Biochemist: What surface of the target does this minibinder cover?

Structural biologist: The target is an HTH asnC-type domain-containing protein from Clostridia. The binder lays its third and fourth helices across a helix and neighboring strands, covering aromatic and aliphatic side chains bordered by polar ones. Every complex we discuss is a model, so every binding outcome is a prediction rather than a measurement.

Biochemist: The target sequence is MKLNKIDMDILSLLANDCRVSYAEIAREVHLSRMAVRERVMKMTEEGIIEKFTVQLNSPKVGLNTAVFLQIAAIPSEIDYVASELCKHPQIESVYATTGKNELHVHGYVKDFEELNNFIFEEVYKIKGVTEVNFNLITKKYKSNGIFI

The 94-residue starting binder, our first baseline, is MSKKEIIKLIKKLLKKIDNLDEEELEESADKMAKKMERLGNKRMANIAKSLVILAKNNSEDEEEFKKNFKKDFKSFLKYVKKMLELEEAREKSQ

The two are predicted to dock like this:
């Protein structure tokens, strides 16, 4: 599927607030409501829109400790470690990056005590994990999705 | 100060931490940050220094702040103790 200017404008409106109605989008991009609906459905089918979800305020839902984890692993085990980490709901994201053999992981937990339990009872128990370091997120200045 | 000495200090501090007032808790956190710097662990030292900020962000009033700071400092001490114990175990196995 080739994205044109109209598709990008629809995506920009949805990225700003996905509850915007197809009727409102249609007025903005000068299409019929049905044409907008068909384009959104096609962009979802093609995987351009991966999902519709909500962004939560983690402290207000009781997740008071936001953390970046750096998880070092034996090179031959790093994919296994990543797959095991992906099973945990505390984990928002898991990335392998260029450079060192470690995973960069973002997570949200109830408090520091839960973080300790997660690190020592879950992460260090994964075969191949050699070292776990973390940084606590003390303030969130910006955390938006991709804007076009 | 060696890792073993710091572990011993943490064990003593954890036993009495519930009886410390806010000033004593903050002083203990500052001293622990300095000990982490001497071990060359700037990451842990920065965490210790940030405990006030973390507790403030998780608290609506001063009473809740005091409770959260004590809780977070306890959790930090347990984390440091476990990490130092793991490091000692690795050194013995090499």
């Amino acid at each position: 599927m080739k994205l044109n200017k109209i598709d990008m404008d629809i995506l920009s409106l949805l990225a700003n607030d996905c509850r915007v109605s197809y009727a409102e989008i249609a007025r903005e991009v000068h299409l019929s409501r049905m044409a907008v609906r068909e384009r959104v459905m096609k962009m979802t089918e093609e995987g351009i829109i991966e999902k519709f979800t909500v962004q939560l305020n983690s402290p207000k839902v009781g997740l008071n400790t936001a953390v970046f984890l750096q998880i070092a692993a034996i090179p031959s085990e790093i994919d296994y470690v990543a797959s095991e980490l992906c099973k945990h709901p505390q984990i928002e994201s898991v990335y392998a990056t260029t450079g060192k053999n470690e995973l960069h992981v973002h997570g949200y937990v109830k408090d520091f005590e839960e973080l300790n339990n997660f690190i020592f009872e879950e992460v260090y128990k994964i075969k191949g994990v050699t070292e776990v370091n973390f940084n606590l997120i003390t303030k969130k200045y910006k955390s938006n999705g991709i804007f076009i | 100060m060696s890792k073993k000495e710091i572990i011993k200090l943490i064990k003593k501090l954890l036993k009495k931490i519930d009886n410390l007032d806010e000033e004593e808790l903050e002083e203990s956190a500052d001293k622990m940050a300095k000990k982490m710097e001497r071990l060359g662990n700037k990451r842990m030292a920065n965490i210790a220094k940030s405990l006030v900020i973390l507790a403030k962000n998780n608290s609506e009033d001063e009473e809740e702040f005091k409770k959260n700071f004590k809780k977070d400092f306890k959790s930090f001490l347990k984390y440091v103790k476990k990490m130092l114990e793991l490091e000692e175990a690795r050194e013995k196995s090499q």

Each mutant is compared with the baseline, the best design so far. What happens when the binder's lysine 82, in helix 4, goes to arginine?

Structural biologist: Predicted affinity stays about the same. Lys82 rests against the target's Phe120 and forms a salt bridge with its Glu121, and arginine does both too. Either offers a long aliphatic stem with a positive tip, which probably makes them interchangeable here. We keep lysine.

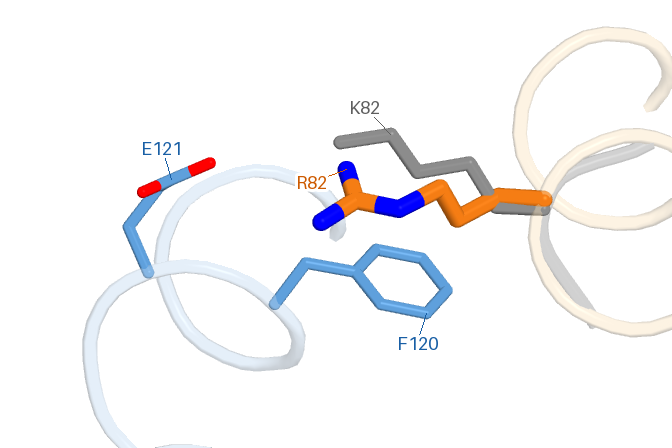
Lysine 82 to arginine beside target Phe120 and Glu121, with the old side chain gray, the new one orange and target residues blue. The close-ups each come from a single predicted structure, whose polar contacts are dashed; the discussion ignores those that don't recur across predictions.

Biochemist: What about serine 75 to threonine, in the same helix?

Structural biologist: That is predicted to weaken binding. Ser75 touches the target's Phe112 and makes a backbone hydrogen bond with its Asn116. Threonine touches both but lacks that bond. The binder's Leu51 also leaves Phe112, its Lys71 stops packing against Asp111, and its Asn58 loses a hydrogen bond to the target's Asn64. The added methyl may shift how this baseline sits, so serine stays.

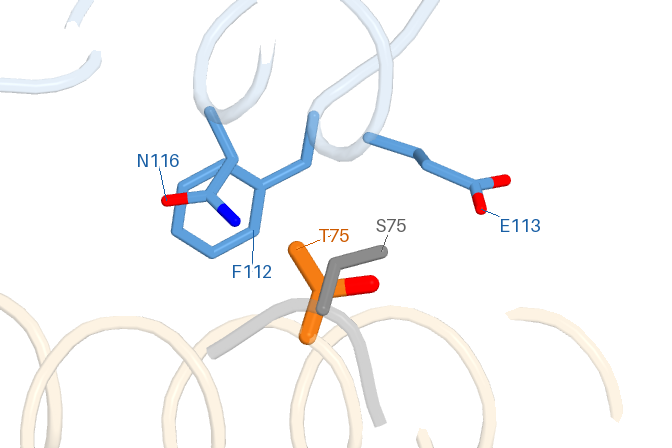
Serine 75 to threonine, with target Phe112, Glu113 and Asn116.

Biochemist: And serine 75 to methionine?

Structural biologist: Predicted affinity falls steeply. The mutant has no reliably modeled position on the target, so there are no new contacts to read. I suspect methionine is too long for the space serine occupies against the target's Phe112 and Asn116.

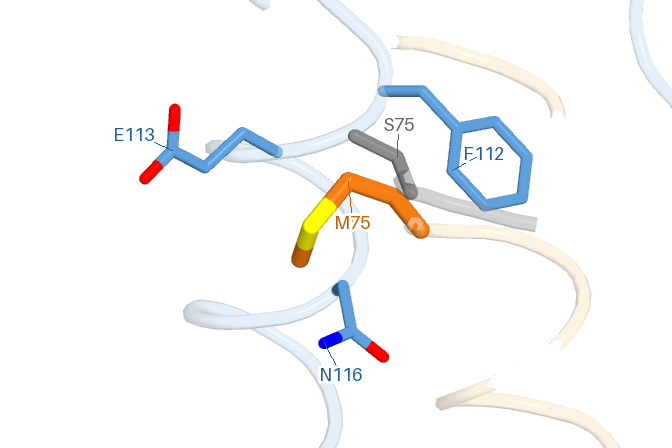
Serine 75 to methionine, shown with Phe112, Glu113 and Asn116 of the target.

Biochemist: One turn along helix 4, how does tyrosine 79 to phenylalanine fare?

Structural biologist: It makes little difference to predicted binding. Tyr79 lies against the target's Phe120 and Phe134. Phenylalanine keeps these partners and adds Asn116 and Ile119, while the binder's Met83 loses touch with Phe120. The hydroxyl appears dispensable, but removing it brings no advantage, and tyrosine remains.

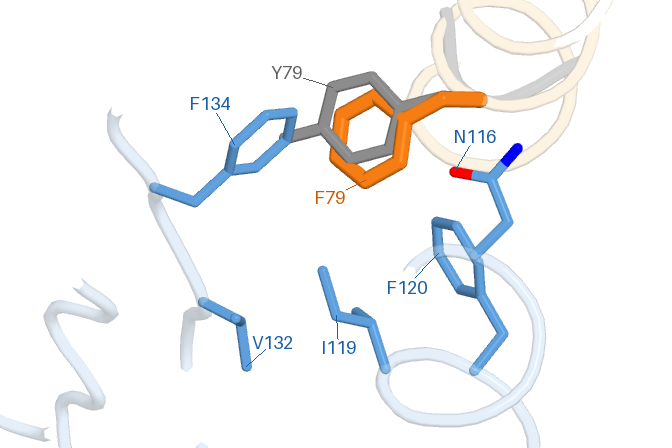
Tyrosine 79 to phenylalanine among target Asn116, Ile119, Phe120, Val132 and Phe134.

Biochemist: Over in helix 3, what does isoleucine 47 to arginine do?

Structural biologist: It is computed to be strongly unfavorable. Ile47 sits against Phe134 on a target strand, whereas the arginine mutant cannot be placed with confidence. A plausible reason is that a long, charged side chain is costly to bury where a compact hydrocarbon meets that ring.

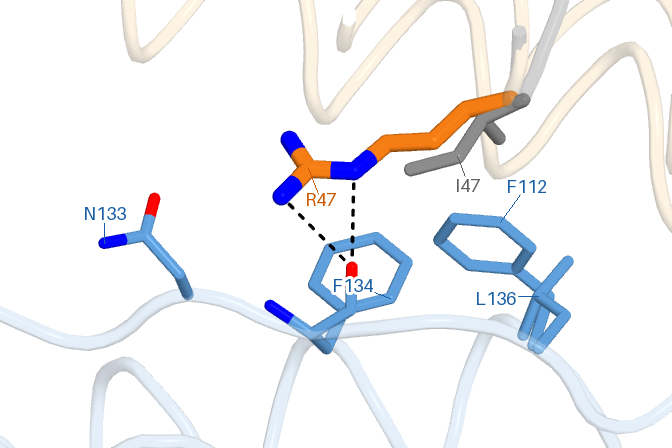
Isoleucine 47 to arginine near target Phe112, Asn133, Phe134 and Leu136.

Biochemist: Suppose we change methionine 83 to tyrosine, in helix 4.

Structural biologist: Predicted affinity is essentially level. Met83 contacts the target's Phe120 and Tyr124, and tyrosine trades these for a hydrogen bond to its Glu131. The binder's Glu87 also comes close to Glu131, bringing negative charges together. Gains and losses may cancel, and the baseline is unchanged.

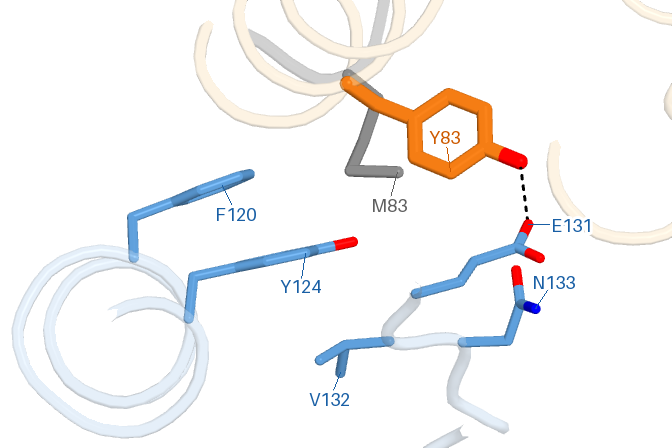
Methionine 83 to tyrosine, with target Phe120, Tyr124, Glu131, Val132 and Asn133.

Biochemist: How about phenylalanine 76 to isoleucine, also in helix 4?

Structural biologist: This is predicted to diminish binding greatly. Phe76 leans on the target's Phe112, and with isoleucine the model finds no dependable arrangement of the complex. Isoleucine branches right beside the backbone, which can be awkward in a helix and may fit this spot poorly, though there are no contacts to confirm it.

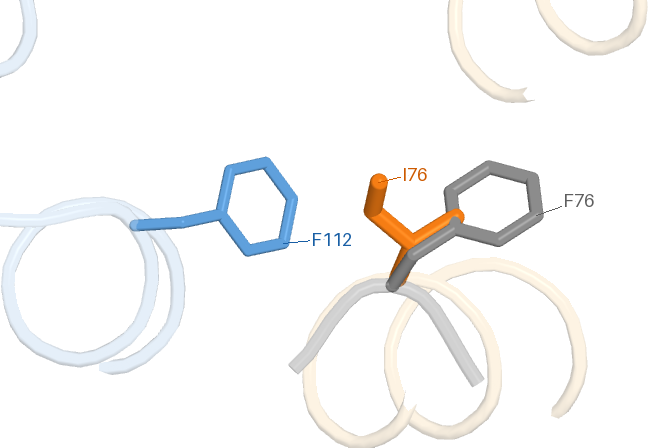
Phenylalanine 76 to isoleucine next to target Phe112.

Biochemist: What comes of asparagine 58 to threonine, in helix 3?

Structural biologist: Predicted binding hardly moves. Asn58 touches the target's Asn64 and hydrogen bonds to its backbone, while threonine makes no consistent contact. That interaction seems to contribute little, perhaps because water can satisfy the same polar groups. Asparagine stays.

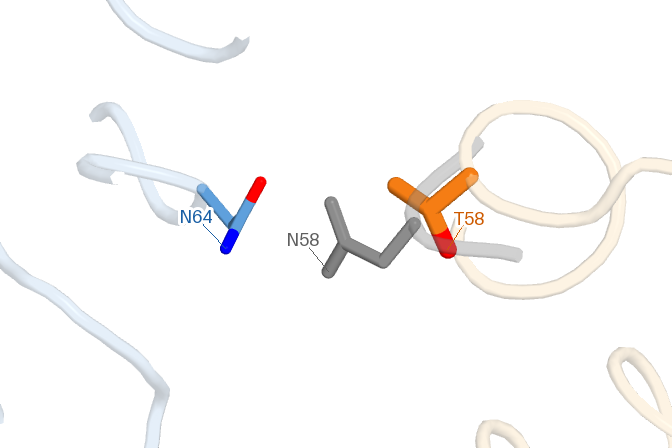
Asparagine 58 to threonine alongside target Asn64.

Biochemist: And leucine 51 to tyrosine, in that same helix?

Structural biologist: The predicted affinity falls a long way. Leu51 meets the target's Phe112, but the tyrosine mutant yields no trustworthy complex. A larger, rigid ring may not fit the space that leucine fills.

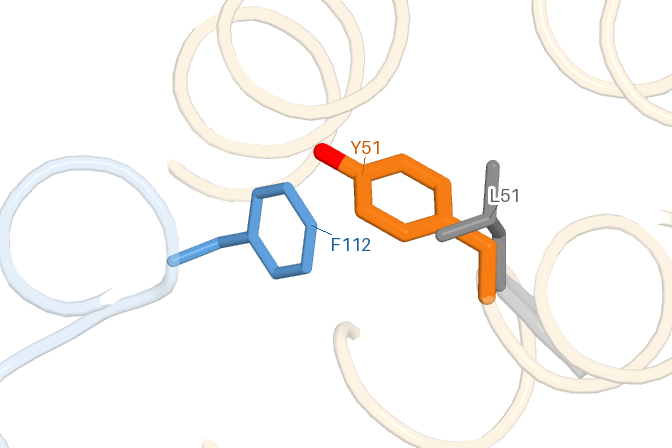
Leucine 51 to tyrosine, with Phe112 of the target.

Biochemist: What is the result of phenylalanine 76 to leucine?

Structural biologist: It is predicted to strengthen binding substantially, and this mutant becomes the baseline. Leu76 still contacts the target's Phe112, so the visible gains lie elsewhere: the binder's Ser50 and Leu51 now reach the target's Leu136, although Asn58 gives up its hydrogen bond. My inference is that a smaller side chain lets helix 3 settle against the strand. Size cannot be the whole story, since isoleucine is just as small. Leucine branches farther from the backbone, and that shape probably matters.

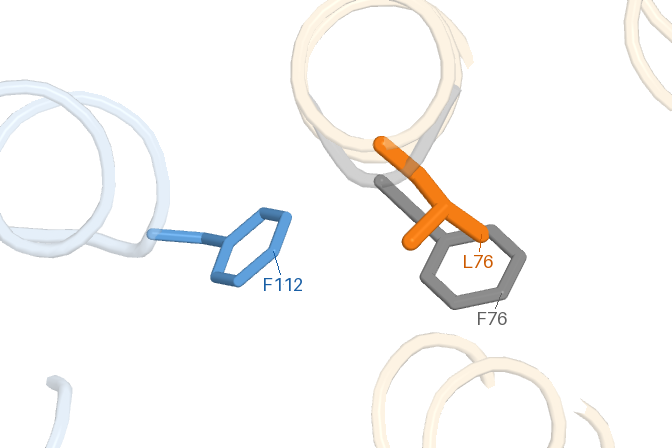
Phenylalanine 76 to leucine beside target Phe112.

Biochemist: With Leu76 in place, what does tyrosine 79 to isoleucine give?

Structural biologist: A large fall in predicted affinity. Isoleucine keeps the target's Phe120 and Phe134 as partners and adds Asn116, but the surroundings rearrange. The binder's Leu51 leaves Leu136, Asn57 loses its hydrogen bond to the backbone of Thr138, and Asn58 leaves Asn64. Its Asp72 and Met83 gain contacts with Phe112 and Phe134, respectively, while its Glu87 approaches the like-charged Glu131. Since phenylalanine is tolerated here, a broad ring may be what seats the binder.

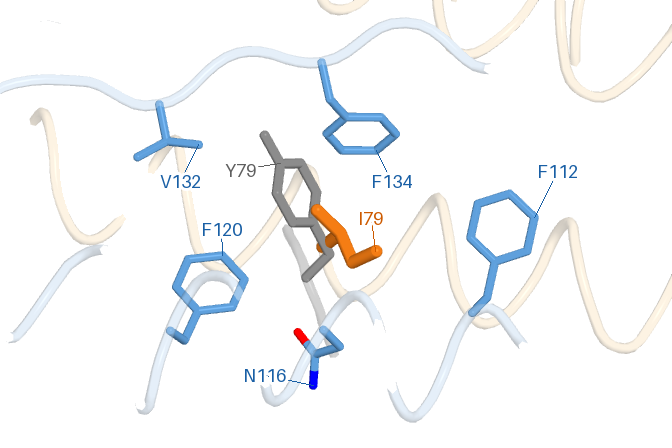
Tyrosine 79 to isoleucine amid target Phe112, Asn116, Phe120, Val132 and Phe134.

Biochemist: How does leucine 51 to phenylalanine turn out?

Structural biologist: The computed effect is heavily unfavorable. Leu51 now spans the target's Phe112 and Leu136, whereas phenylalanine touches only Phe112. The binder's Ser50, Ile53 and Leu86 also lose Leu136, Thr138 and Tyr124, respectively. Its Arg43 gains hydrogen bonds to Gln70 and Asn135, and its Tyr79 reaches Asn116, without making up the deficit. Taken with the tyrosine result, this points to ring bulk rather than the hydroxyl as the problem.

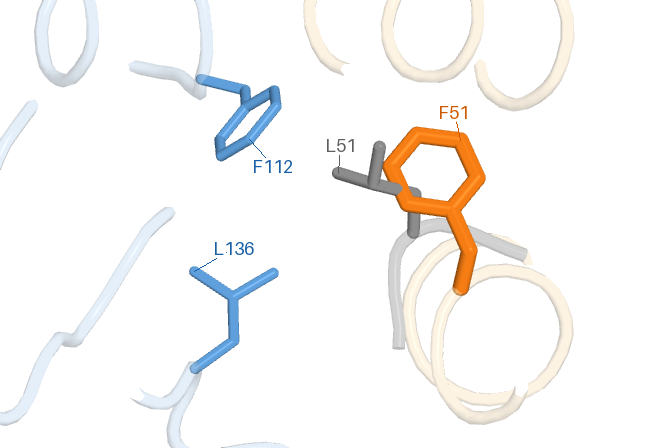
Leucine 51 to phenylalanine, with target Phe112 and Leu136.

Biochemist: Farther along helix 4, what about leucine 86 to phenylalanine?

Structural biologist: That mutation is predicted to diminish binding. Leu86 touches both Phe120 and Tyr124 of the target, and phenylalanine retains only Tyr124. Leucine's forked tip probably fits against the pair better than a flat ring does, so it stays.

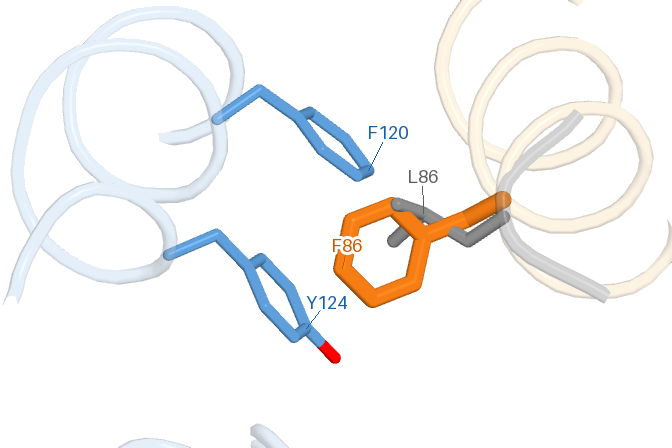
Leucine 86 to phenylalanine by target Phe120 and Tyr124.

Biochemist: And methionine 83 to leucine?

Structural biologist: There is no appreciable change in predicted affinity. In this baseline Met83 rests on the target's Phe120, as does leucine, and the binder's Tyr79 picks up a contact with Asn116. With tyrosine also tolerated earlier, position 83 looks permissive. We retain methionine.

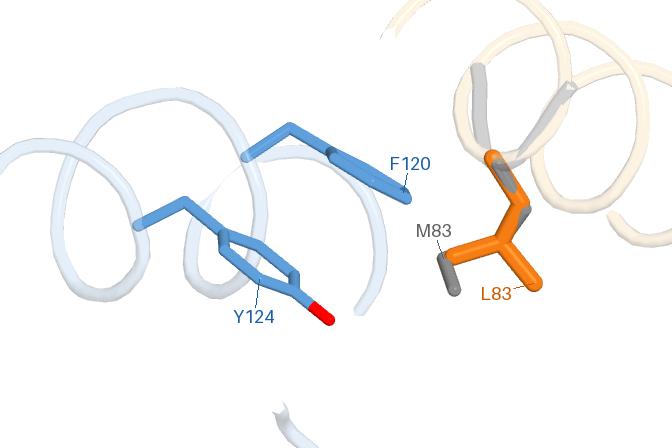
Methionine 83 to leucine, with target Phe120 and Tyr124.

Biochemist: What does serine 75 to threonine do on the Leu76 baseline?

Structural biologist: Here it is predicted to boost binding, and we carry it forward together with Leu76. Ser75 contacts the target's Phe112 and Glu113 and has its backbone hydrogen bond with Asn116. Threonine again replaces that bond with packing, touching all of those residues, but this time no contacts are lost elsewhere. The same mutation is unfavorable beside Phe76, so the neighboring residue changes the outcome. Perhaps leucine leaves room for the methyl group to fill a gap without displacing the binder.

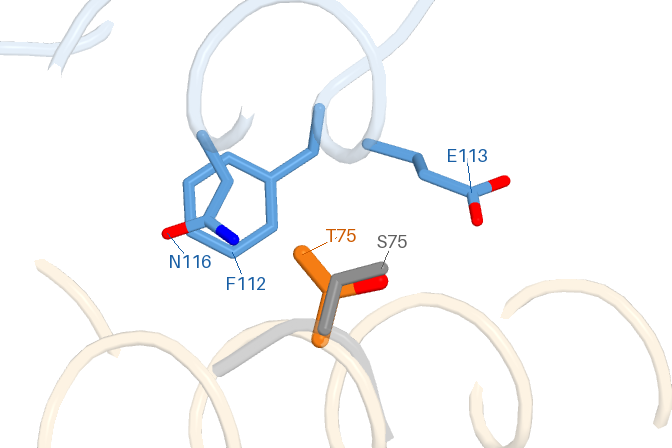
Serine 75 to threonine on the Leu76 baseline, with target Phe112, Glu113 and Asn116.

Biochemist: What follows from lysine 78 to aspartate, in helix 4?

Structural biologist: Predicted binding is about as strong as before. Lys78 only grazes the target's Glu113 and Asn116, while aspartate hydrogen bonds to Asn116. Neither the new bond nor the reversed charge makes a clear difference, perhaps because the position is largely exposed to water. Lysine remains.

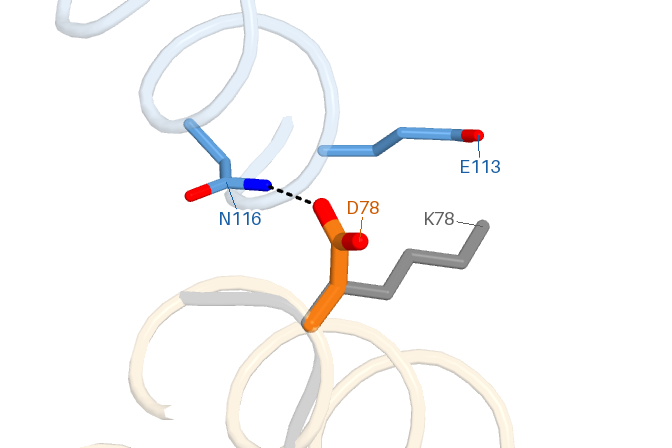
Lysine 78 to aspartate near target Glu113 and Asn116.

Biochemist: In helix 3, how does arginine 43 to glutamine compare?

Structural biologist: It is predicted to weaken binding severely. Arg43 lies against the target's Asn133. Glutamine keeps that contact and adds a hydrogen bond to the backbone of Phe134, while the binder's Met44 gains Phe134 and its Tyr79 gains Asn116 and Ile119. However, its Ser50 and Leu51 both leave Leu136, and Thr75 leaves Glu113. The local contacts do not explain the drop, but the shorter, neutral side chain may draw the binder into a poorer position.

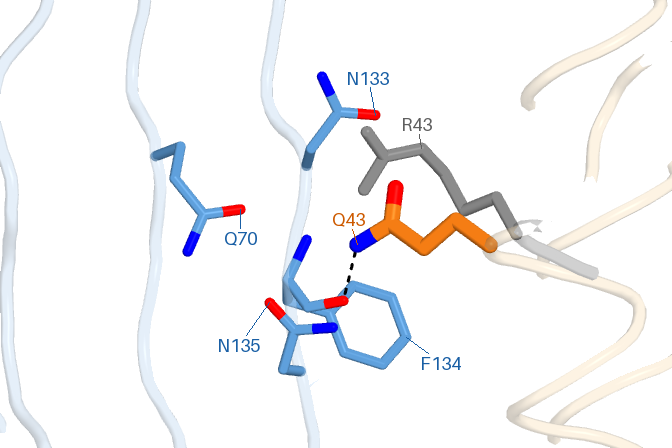
Arginine 43 to glutamine, with target Gln70, Asn133, Phe134 and Asn135.

Biochemist: And tyrosine 79 to leucine?

Structural biologist: Predicted affinity falls sharply. Tyr79 spans the target's Phe120 and Phe134, and with leucine the binder's placement becomes too uncertain to interpret. Both aliphatic replacements fare badly while phenylalanine holds level, which suggests that this site needs an aromatic ring and not merely something hydrophobic.

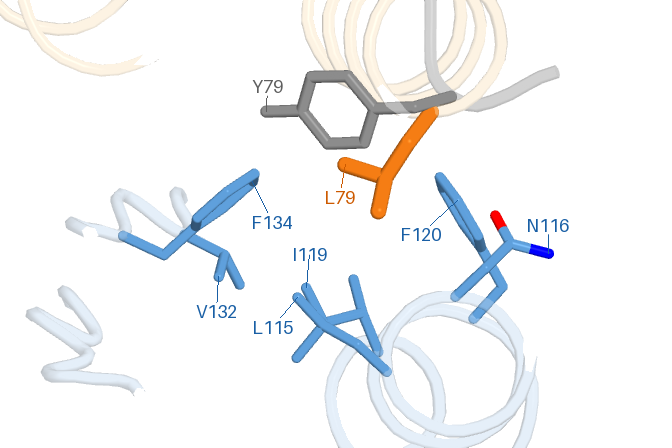
Tyrosine 79 to leucine among target Leu115, Asn116, Ile119, Phe120, Val132 and Phe134.

Biochemist: Which design comes out best overall?

Structural biologist: The one carrying phenylalanine 76 to leucine and serine 75 to threonine. It is predicted to bind much more strongly than the starting design, with a confidently modeled interface. Its sequence is MSKKEIIKLIKKLLKKIDNLDEEELEESADKMAKKMERLGNKRMANIAKSLVILAKNNSEDEEEFKKNFKKDFKTLLKYVKKMLELEEAREKSQ

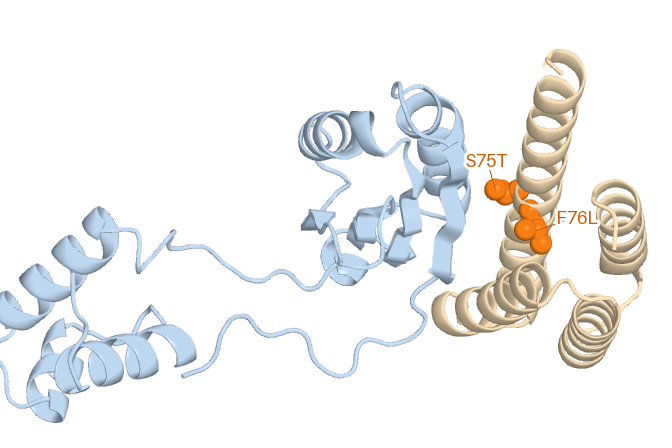
The whole final complex, with the target pale blue, the binder pale orange and the side chains that differ from the start as orange spheres.

Biochemist: So what does this target want from a binder?

Structural biologist: The predictions favor closely fitted, mostly hydrophobic side chains over the target's Phe112, Phe120, Phe134 and Leu136. On binder helix 4, that means leucine at 76 against Phe112, a small residue at 75, preferably threonine once Leu76 is present, an aromatic ring at 79 against Phe120 and Phe134, and leucine at 86 against Phe120 and Tyr124. On helix 3, they favor isoleucine at 47 against Phe134, leucine at 51 spanning Phe112 and Leu136, and arginine at 43 beside Asn133. Contact with Leu136 appears with the largest predicted gain and vanishes in several of the large losses, so it looks worth preserving.

Binder positions 58, 78, 82 and 83 tolerate the mutations tried, and new hydrogen bonds alone bring no predicted gain. The predictions argue against rings at 51 or 86, arginine at 47, glutamine at 43, methionine at 75, isoleucine at 76, and leucine or isoleucine at 79.